The target is glutaredoxin from Phenylobacterium sp.

Target sequence: MLVDFILLCEGMLDKMGEKMKVEIYSIPNCAACKKAKALAENKGHNVDYKVLGVDFTHLEMAKKFPKAVSVPQIVVDGEHIGGYVELEKLLK

Starting nanobody, numbered sequentially along its chain: QVQLVESGGGLVQVGGSLRLSCVVSGSISSIIAMGWYRQAPGKRREMVADILFSFYPEYAGSVKGRFTISRDNAKKTSYLQMNNVKPEDTGVYYCRLYLERDYWGQGTQVTVSS

Modelled complex:
Amino acid sequence: MLVDFILLCEGMLDKMGEKMKVEIYSIPNCAACKKAKALAENKGHNVDYKVLGVDFTHLEMAKKFPKAVSVPQIVVDGEHIGGYVELEKLLK
Amino acid sequence: QVQLVESGGGLVQVGGSLRLSCVVSGSISSIIAMGWYRQAPGKRREMVADILFSFYPEYAGSVKGRFTISRDNAKKTSYLQMNNVKPEDTGVYYCRLYLERDYWGQGTQVTVSS
């Protein structure tokens, strides 16, 4: 009974802090991009941190985010949400 | 409609310089990236340079250190500065606008003579 309650609480904690996949499209030496990474990691999410020229090209960036004017560009569970501000609002 | 017009091509001697321009006209509010491609006779069109926003240029290995891409967002214009040109730089140079669909200019001929 006590052991069952502990196991149930561990399962409930996992579900209450639902783990999301956070893809961050960044550039080298981007402070806002690193803040976005830290925010998502501190909240326990899976971060896929992508760097221009290492993980993707200019063409790939342009095709995926044709209206972007800056970095980071952030995708959460497959949905493009915007940049750092949008991520911060989502994870509050 | 969006149109891309290249200019500045022509004949240049080996070791010389040219500056190509590409002006974007039409109803478009923002341009995330622009590129320059070239096609030599009997070869496929290849990327020469592109630039993301106004800050992050990328170059083909064969032109790195000799060519410089830039843009003026206010004029909706991309530039390709070609320095120390070589015979293998001969070809038709095309401007490419990176959007949801691709837009290409009609091309400008660059001929490097020895």

Nothing here is measured in an assay: the structures and all effects on binding are computed predictions.

## Mutant 1: D102I

Each mutant is made from the best design so far, called the reference, which for now is the starting nanobody. D102I replaces the binder's Asp102, a CDR3 residue that forms a salt bridge with target Lys63.

Carrying D102I, the binder is predicted to bind far worse than the reference. It cannot be placed reliably on the target, so its new contacts are unknown. Isoleucine has no charge to pair with lysine, making the lost salt bridge a plausible cause.

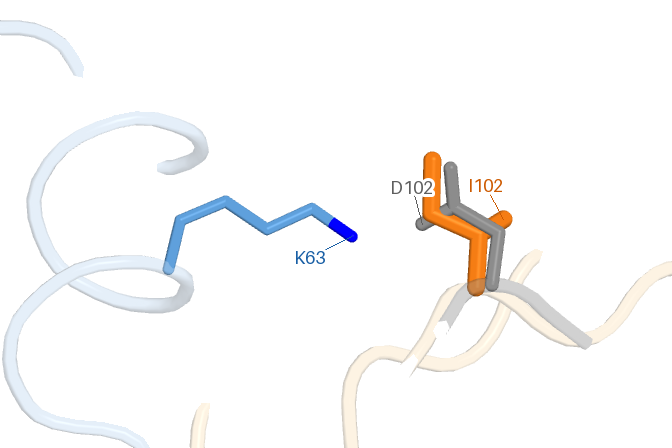
D102I laid onto the reference pose near target Lys63, with the old side chain in gray, the new one in orange and the target's residues in blue. In every panel, a dashed line is a polar contact in that particular model; the description keeps to bonds found in a majority of the models.

## Mutant 2: I32D and L99F

The binder's Ile32, in CDR1, rests against target Met61, Ala62, Pro66 and Ala68. Its Leu99, in CDR3, makes a backbone hydrogen bond to target Lys63.

The modelled interaction of the I32D/L99F mutant loses a great deal of strength against the reference. No dependable pose emerges. Burying a carboxylate among nonpolar groups is costly, which casts suspicion on I32D, although L99F may contribute.

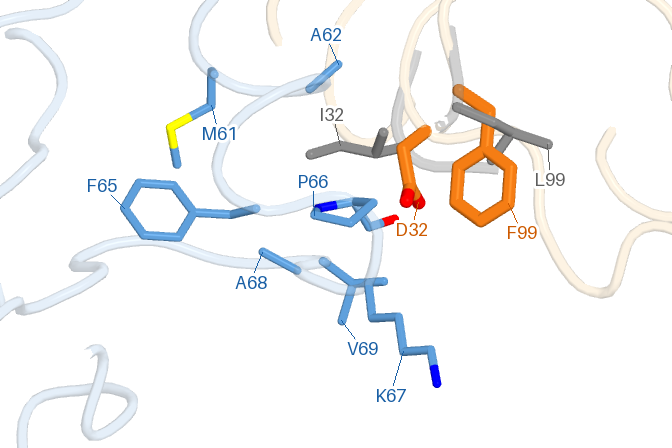
I32D and L99F, with target residues including Met61, Ala62, Pro66 and Ala68.

## Mutant 3: I32D and E100D

I32D again alters the side chain facing the target's nonpolar patch, while E100D shortens a CDR3 glutamate that lies against target Pro66.

Predicted affinity after these mutations is sharply reduced, and the binder's position is uncertain. Sharing I32D with the previous mutant strengthens the case against aspartate here, without isolating it.

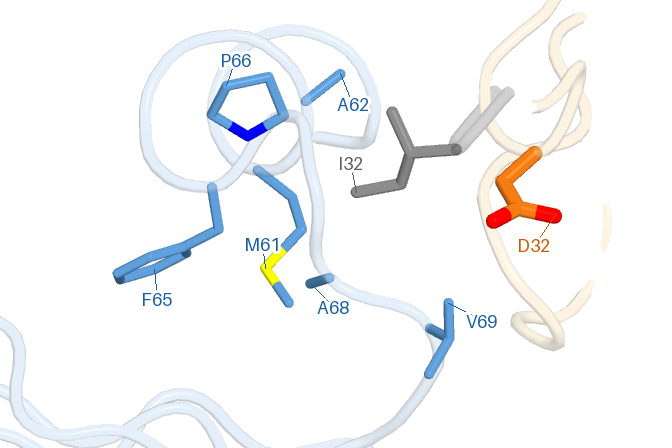
I32D laid onto the reference pose, near target Met61, Ala62, Pro66 and Ala68.

## Mutant 4: L52M and F53I

In CDR2, the binder's Leu52 contacts the target's own Leu52, along with its His58 and Met61. Binder Phe53 lies against target Val69 and Ser70.

With L52M and F53I, the binder is expected to bind far less avidly. The complex is too uncertain to yield contacts. Both replacements remain hydrophobic, so shape probably matters at one or both sites: methionine is more flexible than leucine, and isoleucine lacks a flat ring.

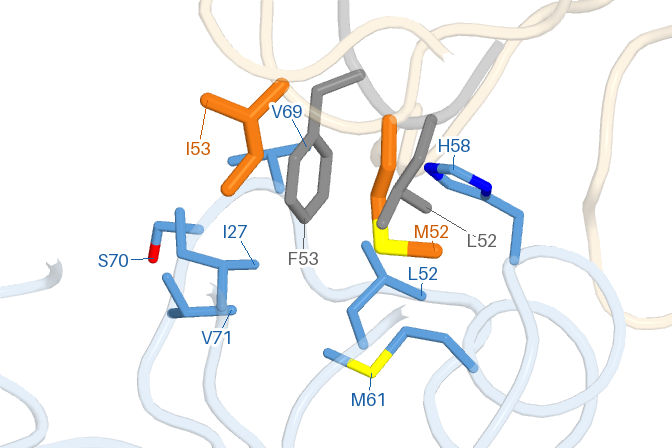
L52M and F53I, with target residues including Leu52, His58, Met61, Val69 and Ser70.

## Mutant 5: L52I and D102N

L52I moves the branch point of the side chain touching target Leu52, His58 and Met61. D102N turns the binder's salt-bridge partner for target Lys63 into a neutral amide.

For this pair, the direction of predicted binding is steeply downward, and no trustworthy pose remains. Asparagine nearly preserves aspartate's shape, so the result fits a need for charge, but the altered branching could also be responsible.

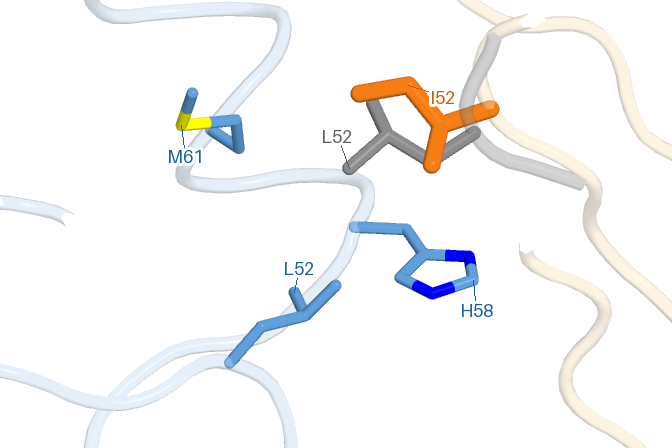
L52I laid onto the reference pose, beside target Leu52, His58 and Met61.

## Mutant 6: A33S and I51V

The binder's Ala33, in CDR1, only grazes target Ala62, and its Ile51, in CDR2, has similarly faint contact with target His58.

Together, A33S and I51V greatly weaken predicted binding, leaving the binding geometry unresolved. Such marginal contacts do not explain so large a loss.

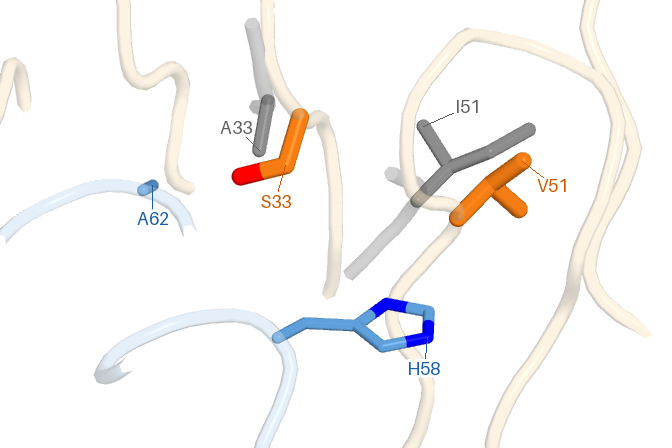
A33S and I51V, with target His58 and Ala62.

## Mutant 7: L99E and D102Y

These mutations replace CDR3 residues that both engage target Lys63, Leu99 through a backbone hydrogen bond and Asp102 through the salt bridge.

Carrying L99E and D102Y, the binder is computed to bind far worse than the reference and finds no reliable placement. An acid elsewhere in the loop apparently cannot stand in for Asp102, or brings a cost of its own.

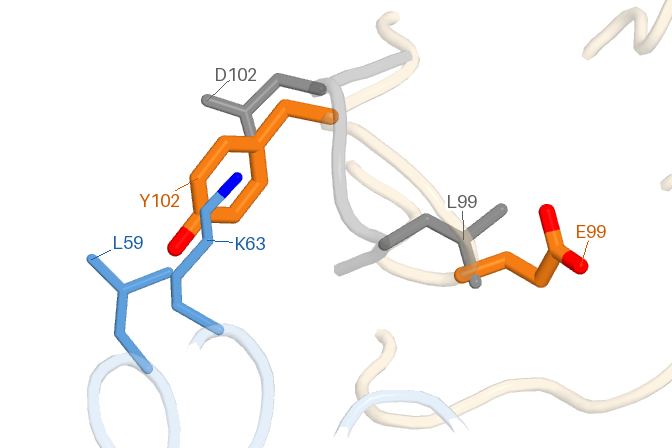
L99E and D102Y laid onto the reference pose, with target Leu59 and Lys63.

## Mutant 8: D102F

D102F alone puts an aromatic ring in place of the aspartate paired with target Lys63.

The mutant's predicted interaction is much weaker than the reference's, with no credible pose to inspect. Aliphatic and aromatic replacements have now each fared badly alone, suggesting that a small, acidic side chain suits this site better than hydrophobic bulk.

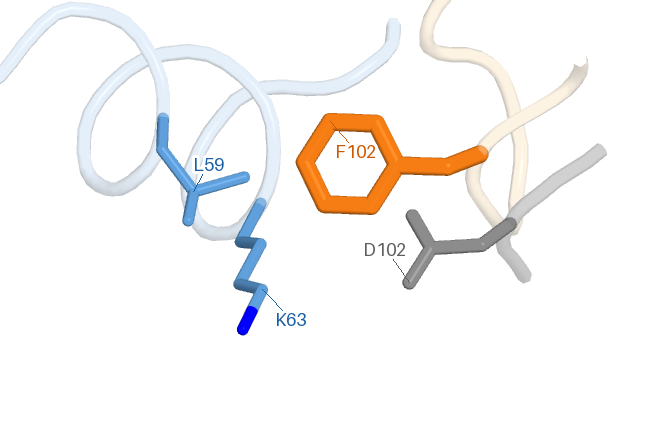
D102F, with target Leu59 and Lys63.

## Mutant 9: P57G and E58R

The binder's Pro57 and Glu58, in CDR2, both brush target His58. P57G frees the backbone, and E58R reverses a charge.

Computed affinity after the pair is reduced, though less severely than in the earlier mutants. The pose is again uncertain. A looser loop or an unfavorable positive charge could each account for the loss.

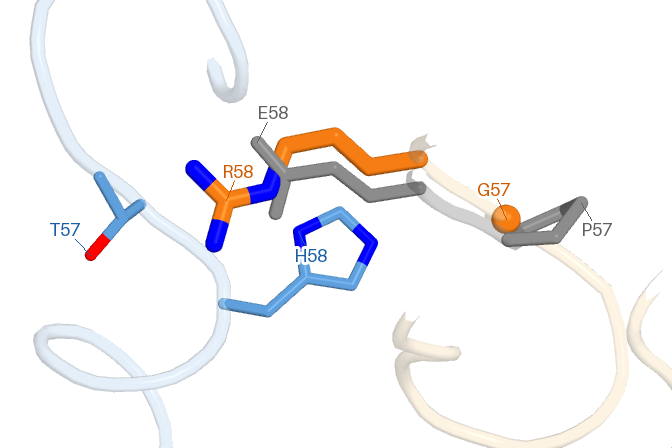
P57G and E58R, with target Thr57 and His58.

## Mutant 10: I32L and Y98R

I32L reshapes the side chain against target Met61, Ala62, Pro66 and Ala68. Y98R replaces a CDR3 ring that sits on target His58, Leu59 and Ala62.

With both mutations, the binder is predicted to hold the target far less avidly, and its contacts cannot be assigned. Arginine is probably a poor substitute for a ring on this largely nonpolar helix surface, though leucine may also fit badly.

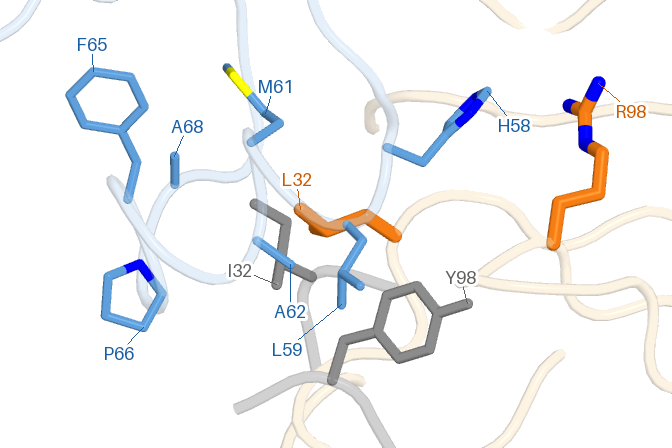
I32L and Y98R, with target residues including His58, Leu59, Met61, Ala62 and Pro66.

## Mutant 11: P57K and R101D

P57K replaces the CDR2 proline that brushes target His58. R101D reverses the charge of a CDR3 arginine just within reach of target Lys63.

The direction of predicted binding is upward, and this mutant becomes the reference. Binder Lys57 has no consistent target contact, and Asp101 merely skims target Leu59.

The larger changes lie elsewhere. Binder Ser30 gains a hydrogen bond to the backbone of target Pro66, and binder Ala33 settles against target His58. Meanwhile, binder Asp50 loses its hydrogen bond to that histidine, and binder Leu52 loses its packing against target Leu52 and His58. The gain may come from this reseating, which cannot be assigned to either mutation alone.

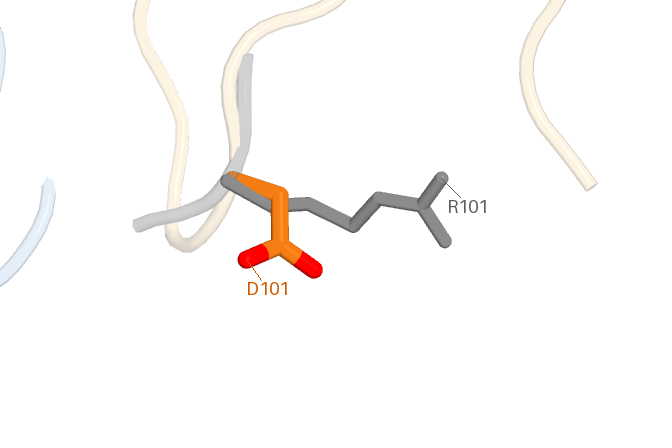
R101D, with the old binder laid onto the new pose and no target residue close enough to draw.

## Mutant 12: I32S

In the new reference, binder Ile32 nestles against target Met61, Ala62 and Pro66. I32S makes it small and polar.

This mutation greatly weakens predicted binding and leaves no well-defined pose. With position 32 now changed alone, its hydrophobic bulk looks important, since even an uncharged polar replacement is costly.

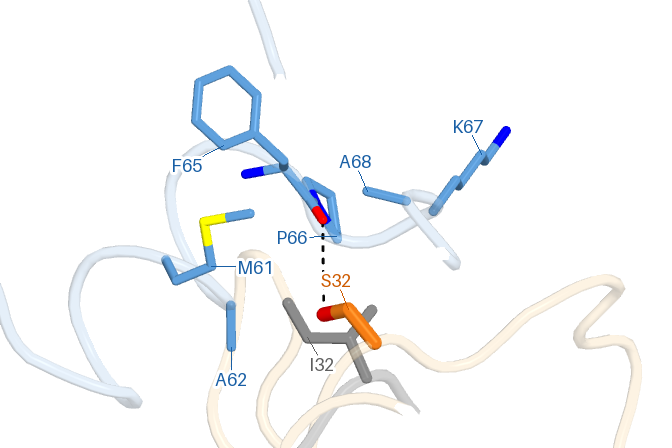
I32S, with target residues including Met61, Ala62 and Pro66.

## Mutant 13: L99Q and D101V

Binder Leu99 now makes only glancing contact with target Leu59, Ala62 and Lys63, while binder Asp101 skims target Leu59.

Carrying L99Q and D101V, the binder is expected to bind worse than the reference. Its Gln99 keeps the same light contacts, and its Val101 has no lasting contact with the target. These small differences offer no clear explanation.

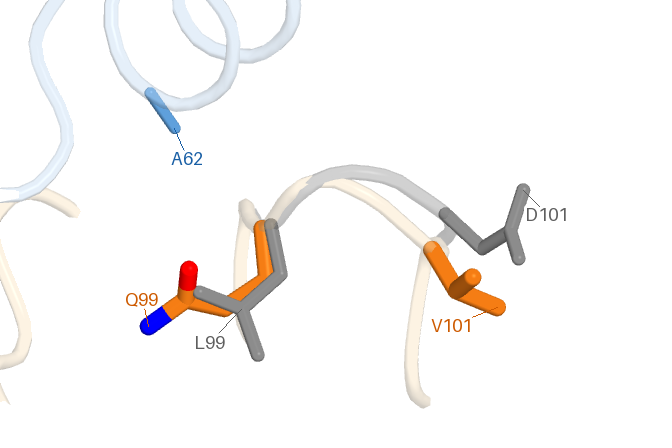
L99Q and D101V, with target Ala62.

## Mutant 14: L99Y

L99Y puts tyrosine in place of the same leucine at the fringe of target Leu59, Ala62 and Lys63.

The modelled interaction gains strength over the reference, so L99Y is carried forward. Binder Tyr99 touches the same residues just as lightly. The gain belongs to this mutation, but the contacts do not reveal why.

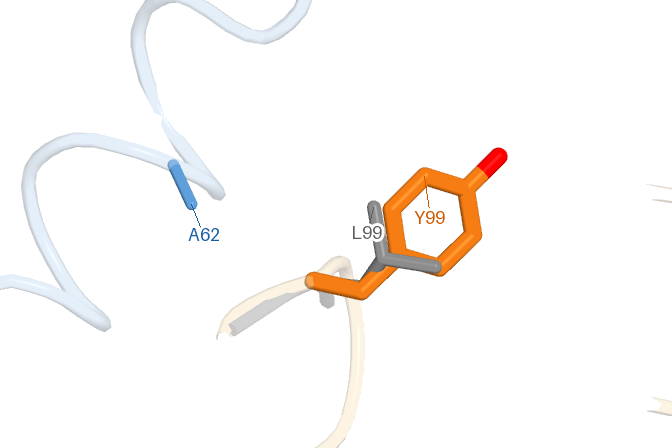
L99Y, with target Ala62.

## Mutant 15: D50H and E58T

Both mutations affect CDR2 residues facing target His58: binder Asp50 presses against it, and binder Glu58 just reaches it.

Predicted affinity after D50H and E58T is greatly reduced. The binder's His50 still lies against the target histidine, while its Thr58 makes no persistent contact. A bulkier ring may fit poorly here, or removing both nearby acids may leave the target histidine in less favorable surroundings.

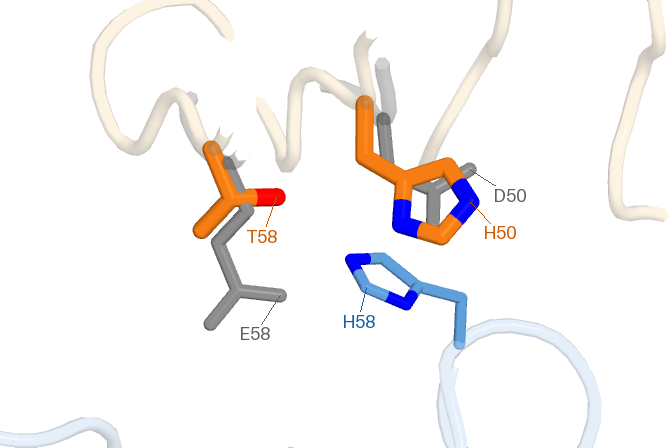
D50H and E58T, with target His58.

## Mutant 16: D50N and D101R

D50N neutralizes the aspartate against target His58. D101R replaces the aspartate skimming target Leu59, restoring the original arginine.

With this pair, the binder is predicted to bind more avidly, and it becomes the reference. Its Asn50 and Arg101 keep their predecessors' contacts, and its Glu58 gains a hydrogen bond to target His58. A compact amide may suit the histidine's surroundings, although neither mutation is isolated. The return of arginine does show that an acid at binder position 101 is not essential.

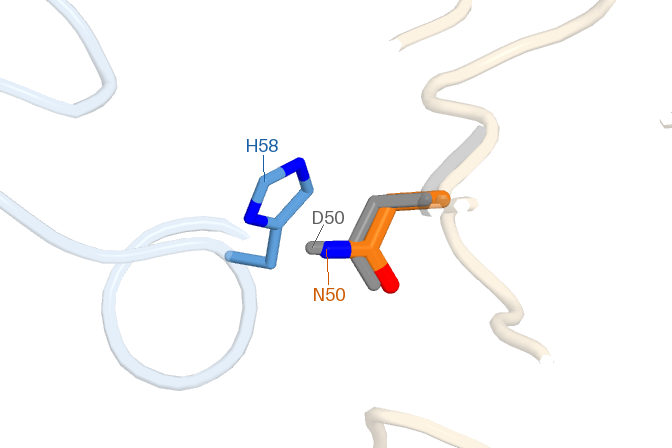
D50N, with target His58.

## Mutant 17: S30D and Y99F

Binder Ser30, in CDR1, hydrogen-bonds to the backbone of target Pro66. Binder Tyr99 lightly touches target Leu59, Ala62 and Lys63.

For S30D with Y99F, predicted binding moves downward. Binder Asp30 only grazes target Pro66 and Lys67, binder Phe99 retains the light contacts, and binder Glu58 loses its hydrogen bond. Charged aspartate cannot donate a hydrogen bond to a backbone carbonyl as serine can, a likely cost, though losing the tyrosine hydroxyl may also matter.

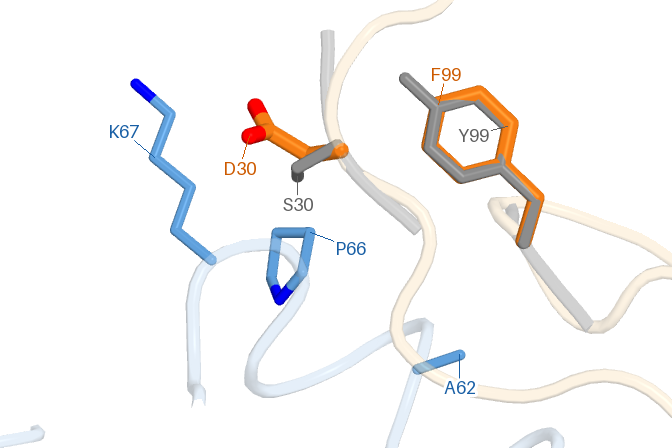
S30D and Y99F, with target Ala62, Pro66 and Lys67.

## Mutant 18: Y98F

Y98F removes the hydroxyl from the CDR3 ring resting on target His58 and Leu59.

It has essentially no effect on predicted binding, and the reference keeps tyrosine. Binder Phe98 contacts the same residues, suggesting that the ring does the work. The hydrogen bond from binder Glu58 to target His58 also disappears, so that bond may contribute little.

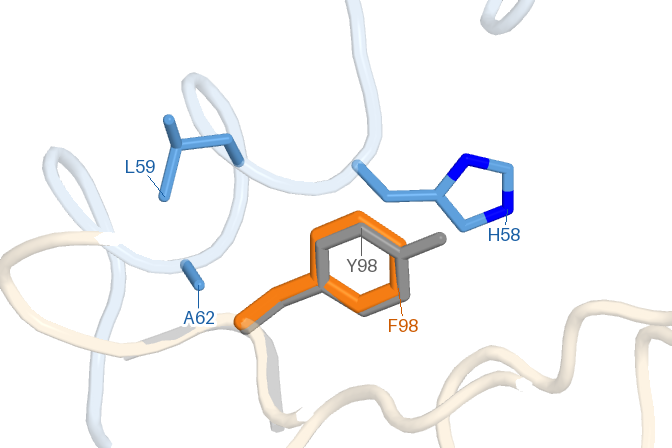
Y98F, with target His58, Leu59 and Ala62.

## What the predictions favor

The best design is mutant 16, which differs from the start by D50N, P57K and L99Y. It is predicted to bind far better than the starting nanobody, with moderate confidence in the modelled interface.

Final sequence: QVQLVESGGGLVQVGGSLRLSCVVSGSISSIIAMGWYRQAPGKRREMVANILFSFYKEYAGSVKGRFTISRDNAKKTSYLQMNNVKPEDTGVYYCRLYYERDYWGQGTQVTVSS

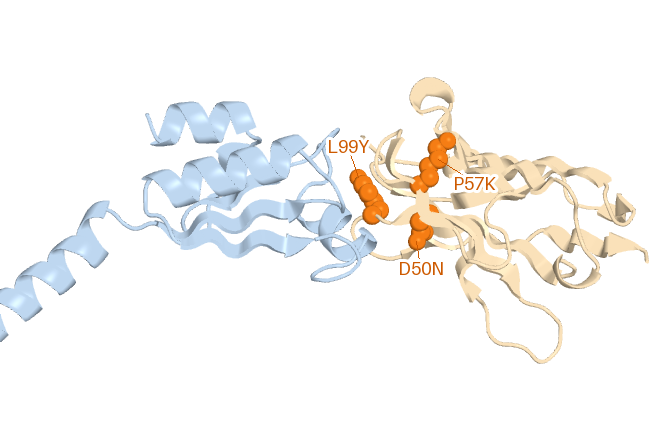
The whole final complex, with the target pale blue, the binder pale orange and side chains that differ from the start as orange spheres.

The predictions favor well-fitted hydrophobic side chains along the target's helix and adjoining loops. Binder Ile32 covers target Met61, Ala62 and Pro66, and either tyrosine or phenylalanine at binder position 98 covers target His58 and Leu59. Binder Phe53 lies against target Met61 and Ala68 through Val71, while binder Tyr56, never mutated, meets target Ile27, Pro28 and Leu52.

Around these, compact side chains appear preferred: binder Ala33 and Asn50 against target His58, and binder Ser30 as a donor to the backbone of target Pro66. Aspartate is favored at binder position 102, although in the final model it rests against target Leu59 rather than bridging to Lys63. Tyrosine helps at binder position 99 despite its slight contact.

The clearest changes to avoid are a small polar residue at binder position 32 and a hydrophobic one at 102. Paired mutations also argue, less directly, against the binder carrying arginine at 98, histidine at 50, aspartate at 30 or reshaped side chains at 52 and 53.